# A nanobody against the helical face of PII

This site asks a binder to cover greasy patches without stranding the charges around them. The target is the nitrogen regulatory protein PII from Sphaerochaeta, and the surface is mostly helical, with small hydrophobic side chains set among acidic and basic ones. Nothing here is measured: all structures and outcomes are computed.

Target: MKKLEIIVSQAIDEDFLHDCKVLRVAQHYTKAVGVLGSGHSVPKMGDEIWPQLNNHYMIVVEDEEMEAIKRIVDNLRKTYPNEGIACFVSSVEAL

Starting nanobody: DVQLVESGGGLVQPGGSLRLSCAASESSFSGYLMAWYRQGPGEQRELVAVIASDGFTYYADSVKGRFTISRDNAKNMVYLLMSNLRPEDTAVYYCNRYSRGPWGQGTQVTVSS

Computed backbone of the complex, before any changes:
Amino acid sequence: MKKLEIIVSQAIDEDFLHDCKVLRVAQHYTKAVGVLGSGHSVPKMGDEIWPQLNNHYMIVVEDEEMEAIKRIVDNLRKTYPNEGIACFVSSVEAL
Amino acid sequence: DVQLVESGGGLVQPGGSLRLSCAASESSFSGYLMAWYRQGPGEQRELVAVIASDGFTYYADSVKGRFTISRDNAKNMVYLLMSNLRPEDTAVYYCNRYSRGPWGQGTQVTVSS
Repeated sequence: MKKLEIIVSQAIDEDFLHDCKVLRVAQHYTKAVGVLGSGHSVPKMGDEIWPQLNNHYMIVVEDEEMEAIKRIVDNLRKTYPNEGIACFVSSVEAL
Repeated sequence: DVQLVESGGGLVQPGGSLRLSCAASESSFSGYLMAWYRQGPGEQRELVAVIASDGFTYYADSVKGRFTISRDNAKNMVYLLMSNLRPEDTAVYYCNRYSRGPWGQGTQVTVSS
């Protein structure tokens, strides 16, 4: 299994959820709304404050779901080049 | 501006085959997930199939094993080969980037005896 940590702009949050739902991936998640980028490496692009405009997802998925999720994230980046989405992946076991 | 033109629809008997084509501008095509959607009478538009620029595909359960999506990246074309057609496949078919409009006129597919 994989654990996803996704930080997404609130402006595209509904699109992320919809795109996952349509392909039936990443359907069980925990979302924290309005998170700050305190673990940020940088607000270097003129961001004065990591805005309350991000949401943070923690999602555990089966390995088979990863191909679709990767392409959803890539497509959102292409579609919304001025909005942020970050996706961090680790291997996990659930008990 | 998104420019997508669907073609290849028509009247076909149950069990028949049809190939839909979608001509896209480079700005609507290059690097995007491309998709076919359909809308039957009085229904919401639903996803049929998706294809990534690297060839990854996804199919709705209702068409899996009967329909094949493909793309030609050099020509900015997306295709949908529909086989073993059923009356419930009757709809207007639309091509677009995955998850976004605007929508073209679509192409009508009618499966009727």

Numbering runs sequentially along each chain, with no antibody scheme. The binder's CDR1 and CDR2 mainly face the target helix carrying E67, R71, N75 and K78, while CDR3 lies against the helix carrying D15, D19, V22 and L23. A script chooses the replacements, all in the binder, and each variant is built on and compared with the best design so far.

## The loops across both helices

In the modelling, Y32→F + L33→R appears to compromise binding severely. Originally, Y32 rests on target K78 and T79, while L33 lies against target R71 and N75 and hydrogen-bonds to N75 through its backbone. The variant has no reliable pose. Phenylalanine only removes a hydroxyl, so I suspect the new positive charge beside R71, though the pair cannot be separated.

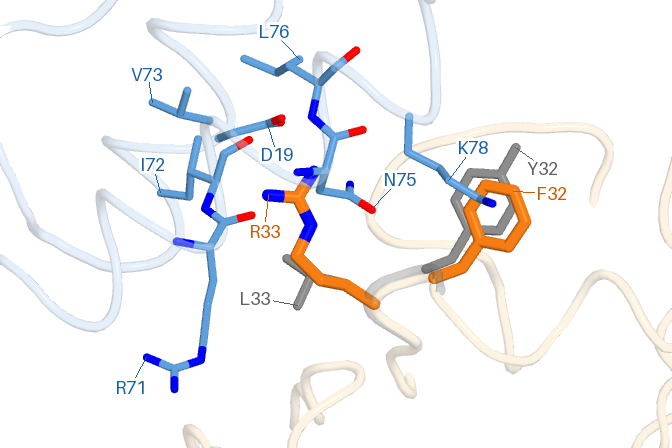
Y32→F + L33→R overlaid on the earlier pose near target R71, N75 and K78, with old side chains gray, new ones orange and target residues blue. Only one of the repeated predictions is pictured each time, with dashes for its possible hydrogen bonds; the text counts only contacts that most of the models share.

The F56→Y + R100→Y form of the binder is predicted to grip the target far less tightly. F56 covers target E67, A68 and R71, and R100 makes a salt bridge to target D15 and a hydrogen bond to target Y80. Tyrosine adds a hydroxyl at the first site and removes the charge at the second. With no dependable placement, we cannot see which matters.

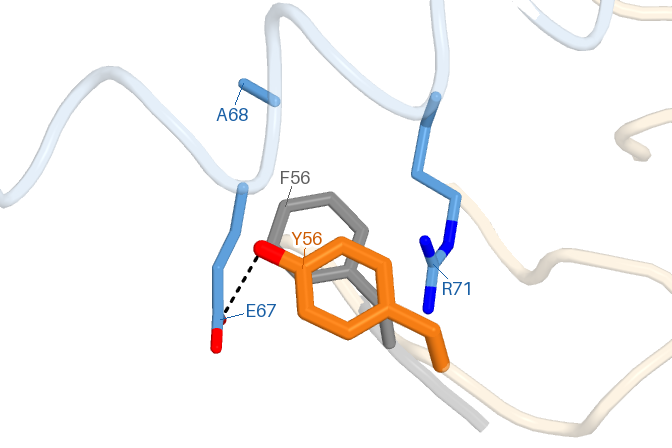
F56→Y beside target E67, A68 and R71.

Once L33→R + Y58→W is in place, the binder is expected to bind much more loosely. Arginine again lands near target R71, and a larger ring replaces the tyrosine lying on target L23. Repulsion or crowding could explain why no convincing complex emerges.

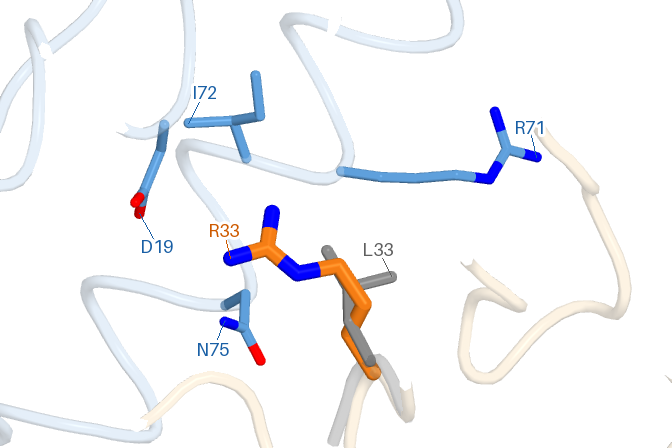
L33→R overlaid on the earlier pose near target R71, I72 and N75.

By the calculation, F56→P + Y98→L appears to be roughly neutral, and it is not carried forward. P56 keeps only target R71 from the phenylalanine's patch. L98 still touches target D19, but lacks the tyrosine's hydrogen bond to that residue's backbone and its contact with target V22 and L23. The contacts do not explain why these losses cost so little, but neither ring seems indispensable.

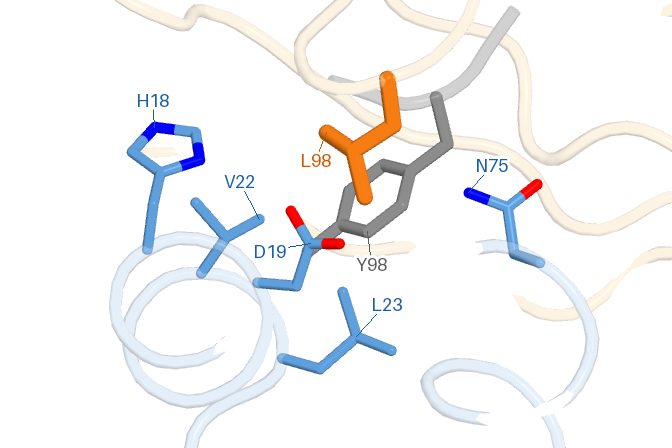
Y98→L near target D19, V22 and L23.

The D54→I + F56→W form is predicted to hold the target much more weakly, with no trustworthy pose. D54 forms a salt bridge with target R71, which isoleucine cannot do, and tryptophan enlarges the ring beside that same arginine. Leaving R71 without its counter-charge is a plausible cause.

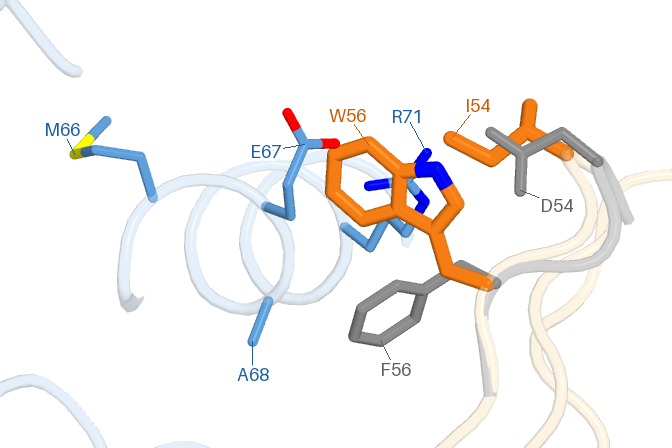
D54→I + F56→W overlaid on the earlier pose near target E67, A68 and R71.

## CDR3 and its partners in CDR1 and CDR2

With Y98→S + R100→Y installed, modelled binding is far looser. Serine is too small to cover target D19, V22 and L23 as Y98 does, and tyrosine cannot reproduce the salt bridge to target D15. CDR3 changes at both ends of its contact patch, and the binder finds no settled position.

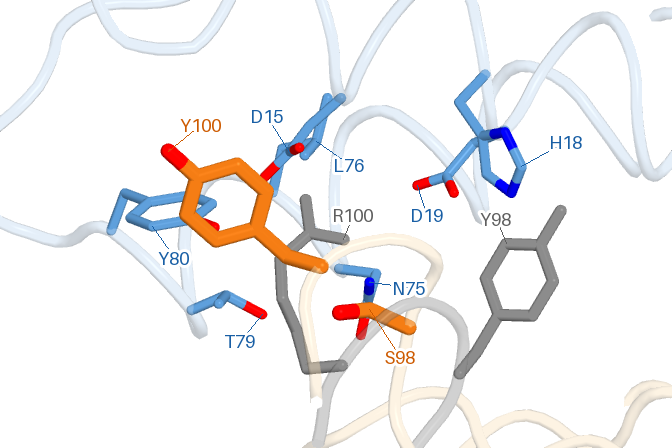
Y98→S + R100→Y near target D15, D19 and Y80.

In the prediction, L33→W + R100→Y appears to weaken binding greatly. An indole may be too bulky for the leucine's place against target R71 and N75. There is no reliable complex to check, however, and Y100 has already accompanied other large losses.

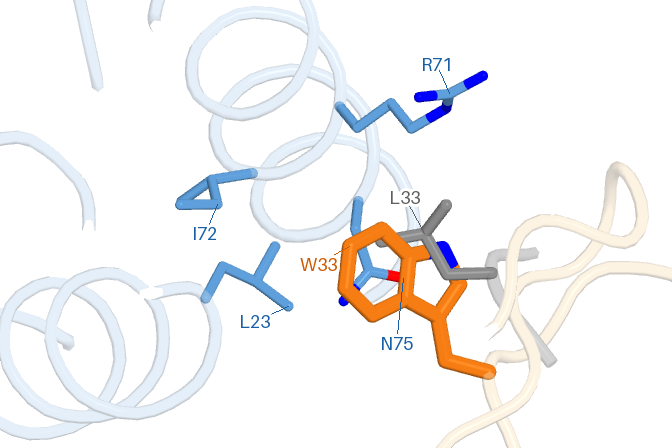
L33→W beside target R71, I72 and N75.

The L33→F + F56→W form is expected to grip far less tightly, and its placement is uncertain. Both original side chains touch target R71, so enlarging them together could crowd it.

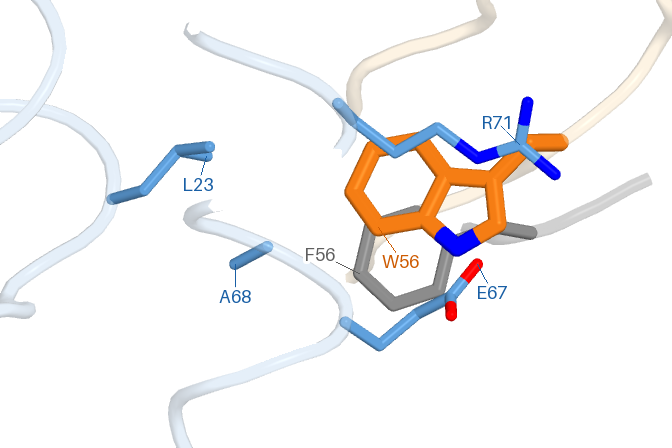
F56→W near target L23, E67, A68 and R71.

Once Y32→S + R100→Y is introduced, the binder is predicted to bind much more loosely. Serine removes the ring lying on target K78 and T79, and no credible pose remains. Y100 has now fared badly with several different partners, which casts suspicion on it without isolating it.

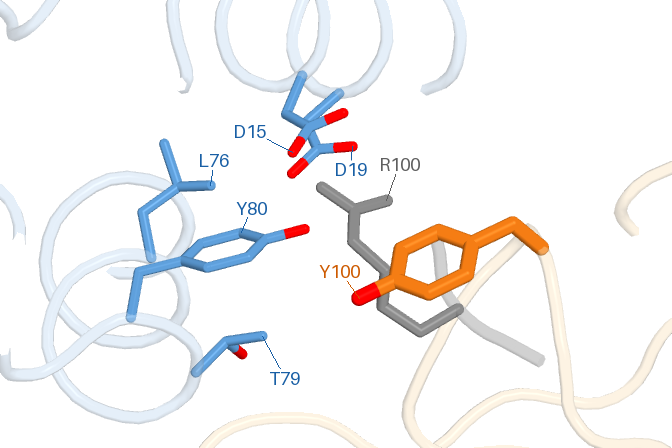
R100→Y overlaid on the earlier pose near target D15, D19 and Y80.

As modelled, Y58→E + Y98→W appears to compromise binding heavily. Both tyrosines touch target L23. Glutamate brings a charge to that hydrophobic spot, while tryptophan adds bulk and lacks the tyrosine hydroxyl. Either might account for the absence of a dependable pose.

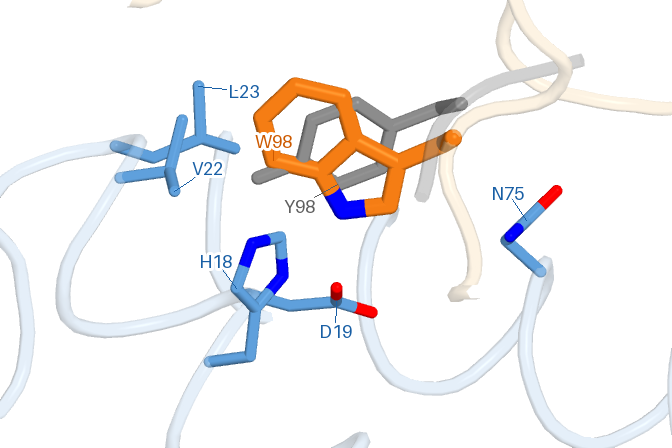
Y98→W near target D19, V22 and L23.

## Around target R71 and D19

The L33→R + F56→V form is computed to grip the target far less tightly, again without a reliable placement. Valine shrinks the cover over target E67, A68 and R71, but proline there was tolerated in an earlier pair. The likelier problem is R33 beside R71, common to three badly scoring variants.

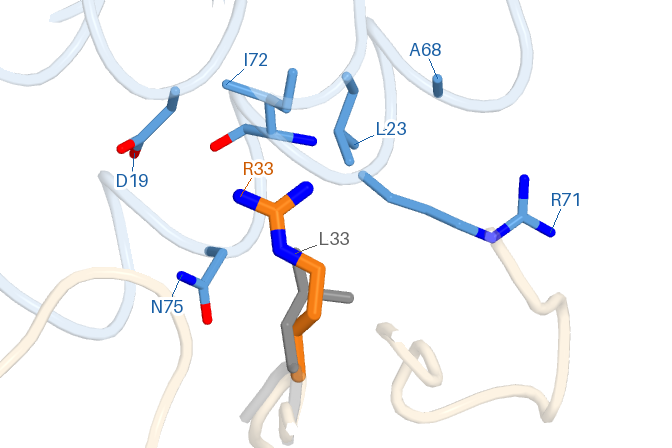
L33→R overlaid on the earlier pose near target R71, I72 and N75.

With F56→W + R100→L in place, the binder is predicted to bind more tightly, and this becomes the best design so far. W56 covers target E67, A68 and R71, as phenylalanine did. L100 gives up the links to target D15 and Y80 and makes no persistent contact, so the contacts do not explain the gain.

Still, the salt bridge to D15 is evidently dispensable, and its loss alone is unlikely to explain the Y100 results. W56 is also acceptable here, which points toward its earlier partners, I54 and F33, or toward those combinations.

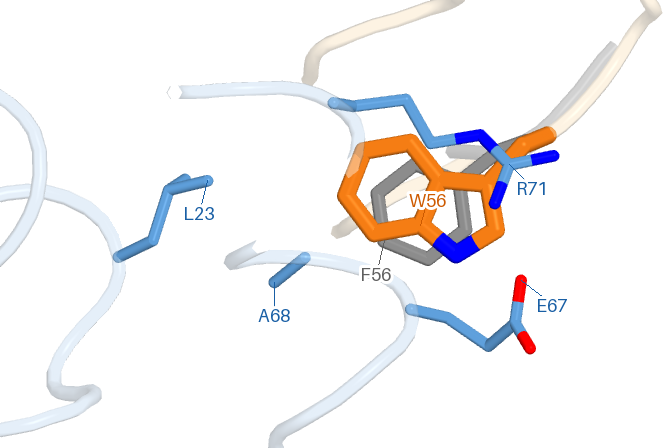
F56→W against target L23, E67, A68 and R71.

In the modelling, A52→H + Y98→L appears to boost binding further, and both replacements are carried forward. Alanine only grazes target R71, whereas histidine lies against it and hydrogen-bonds to target D74. L98 keeps contact with target D19, V22 and L23, and its backbone hydrogen-bonds to target H18 as the tyrosine's bond to D19 disappears. Binder S99 gains contact with target D15 and a hydrogen bond to target N75, while W56 leaves target E67. Better filling beside R71 and a reseated CDR3 could both contribute.

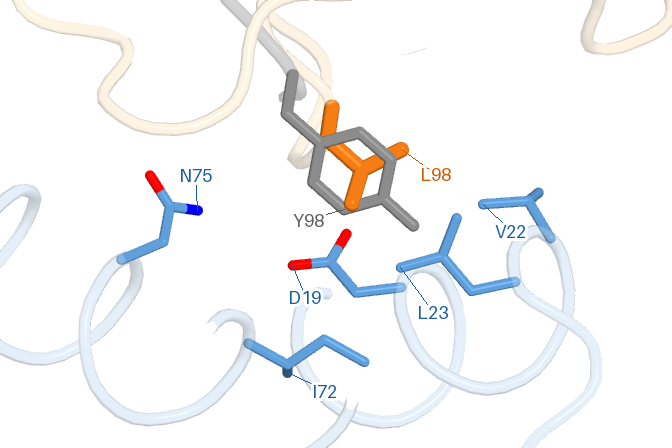
Y98→L near target D19, V22 and L23.

The L98→R + S99→R form is predicted to grip much less tightly. Target D15 and D19 might seem to invite arginines, but L98 sits partly on hydrophobic V22 and L23, and little S99 hydrogen-bonds to target D19 and N75. No convincing pose survives, perhaps because long, charged side chains cannot fit this close approach.

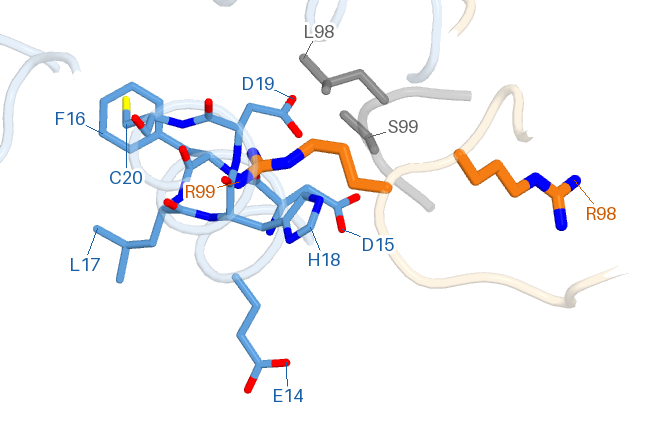
L98→R + S99→R overlaid on the earlier pose near target D15, H18 and D19.

## The flanks at target K78, H18 and L23

Once Y32→D + L100→P is introduced, the binder is expected to bind more tightly, making this the best design so far. Tyrosine simply rests on target K78. Aspartate keeps that contact and adds a salt bridge to it, plus a backbone hydrogen bond to target N75. P100 touches target H18, as L100 does by this stage, and binder framework residue Y37 joins it.

There are losses too: H52 no longer bonds to target D74, and L98 loses its bond to H18 and its contact with V22. Charge pairing with K78 is an attractive explanation for the net gain, but proline may also help by stiffening CDR3.

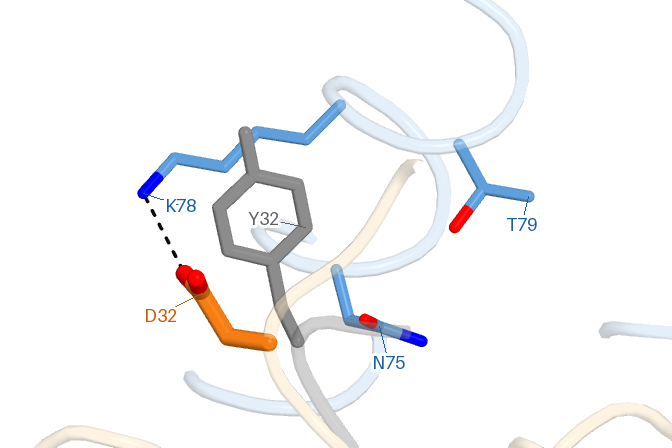
Y32→D beside target N75, K78 and T79.

By the calculation, Y58→E + L98→Y appears to compromise binding severely, leaving no trustworthy pose. Y58 lies on target L23, and L98 on target D19 and L23. Tyrosine at 98 was workable in the starting design, so I suspect the glutamate, now seen in two large losses, although the altered CDR3 might no longer accommodate the ring.

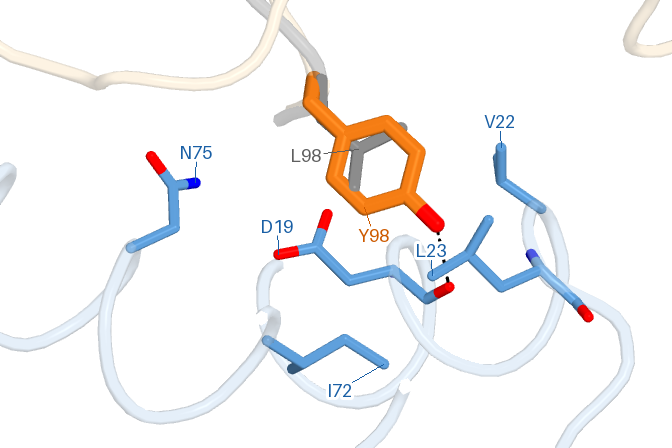
L98→Y near target D19, V22 and L23.

The S30→N + S99→L form is predicted to grip far less tightly. S30 only brushes target K78 and T79, and N30 has no lasting contact. L99 touches target D15 and D19 but loses the serine's side-chain and backbone hydrogen bonds to D19, while binder Y37 and P100 both come off target H18. I infer that leucine leaves the carboxylate unsatisfied and displaces the loop.

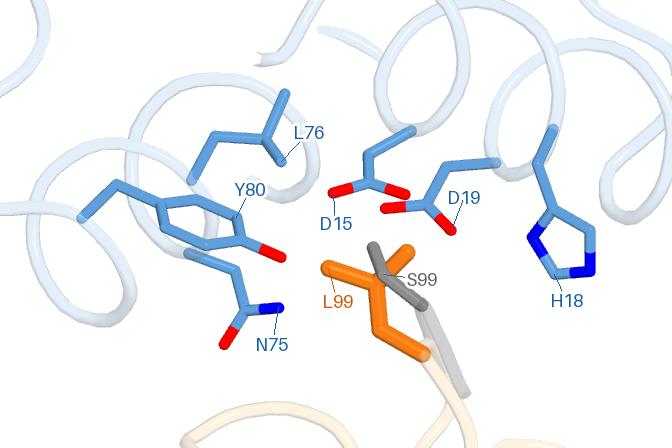
S99→L near target D15, H18 and D19.

With D32→M + W56→D installed, modelled binding is much looser and the pose is unreliable. Methionine cannot form the salt bridge to target K78. Aspartate strips the broad cover from target L23, A68 and R71 and puts a negative charge near target E67. Both may be costly.

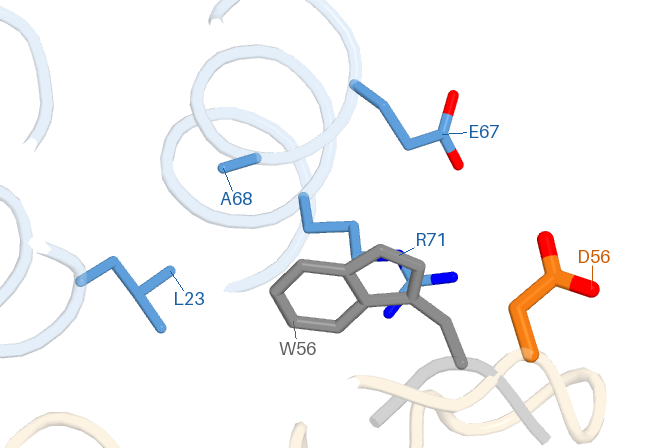
W56→D near target L23, E67, A68 and R71.

## The resulting interface

The best design overall carries Y32→D + A52→H + F56→W + Y98→L + R100→P relative to the start. It is predicted to bind far better, with a confidently modelled interface.

Final nanobody: DVQLVESGGGLVQPGGSLRLSCAASESSFSGDLMAWYRQGPGEQRELVAVIHSDGWTYYADSVKGRFTISRDNAKNMVYLLMSNLRPEDTAVYYCNRLSPGPWGQGTQVTVSS

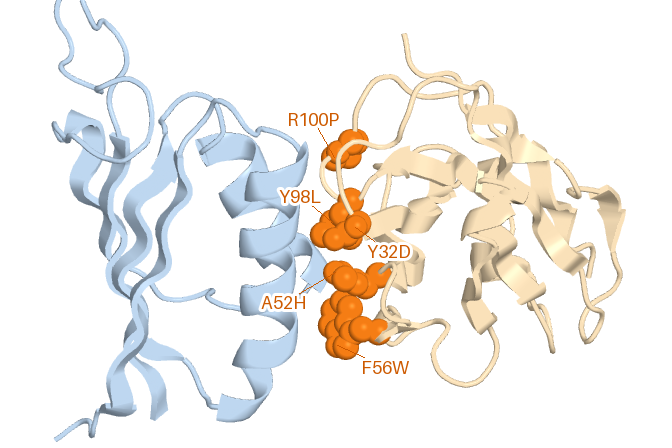
The whole final complex, with the target pale blue, the binder pale orange and side chains that differ from the start as orange spheres.

## What this target wants

Replacements always came in pairs, so single-position preferences remain inferences. On the basic helix, the predictions favor acidic partners: binder D32 for target K78 and D54 for target R71. Binder L33, H52 and W56 surround that arginine, with backbone bonds from positions 32 and 33 reaching target N75.

On the other helix, they favor uncharged cover for target L23 from binder V50, W56, Y58 and L98, with L47 on target V22. Position 99 suits a small polar residue that hydrogen-bonds to target D19. Position 100 suits proline or leucine, which can lie on target H18, and needs no salt bridge.

The predictions argue against arginine or aromatic rings at binder position 33, losing the acid at 54, adding acids at 56 or 58, arginine at 98, bulk at 99 and tyrosine at 100. They favor complementary charge where it fits, with hydrophobic patches kept covered.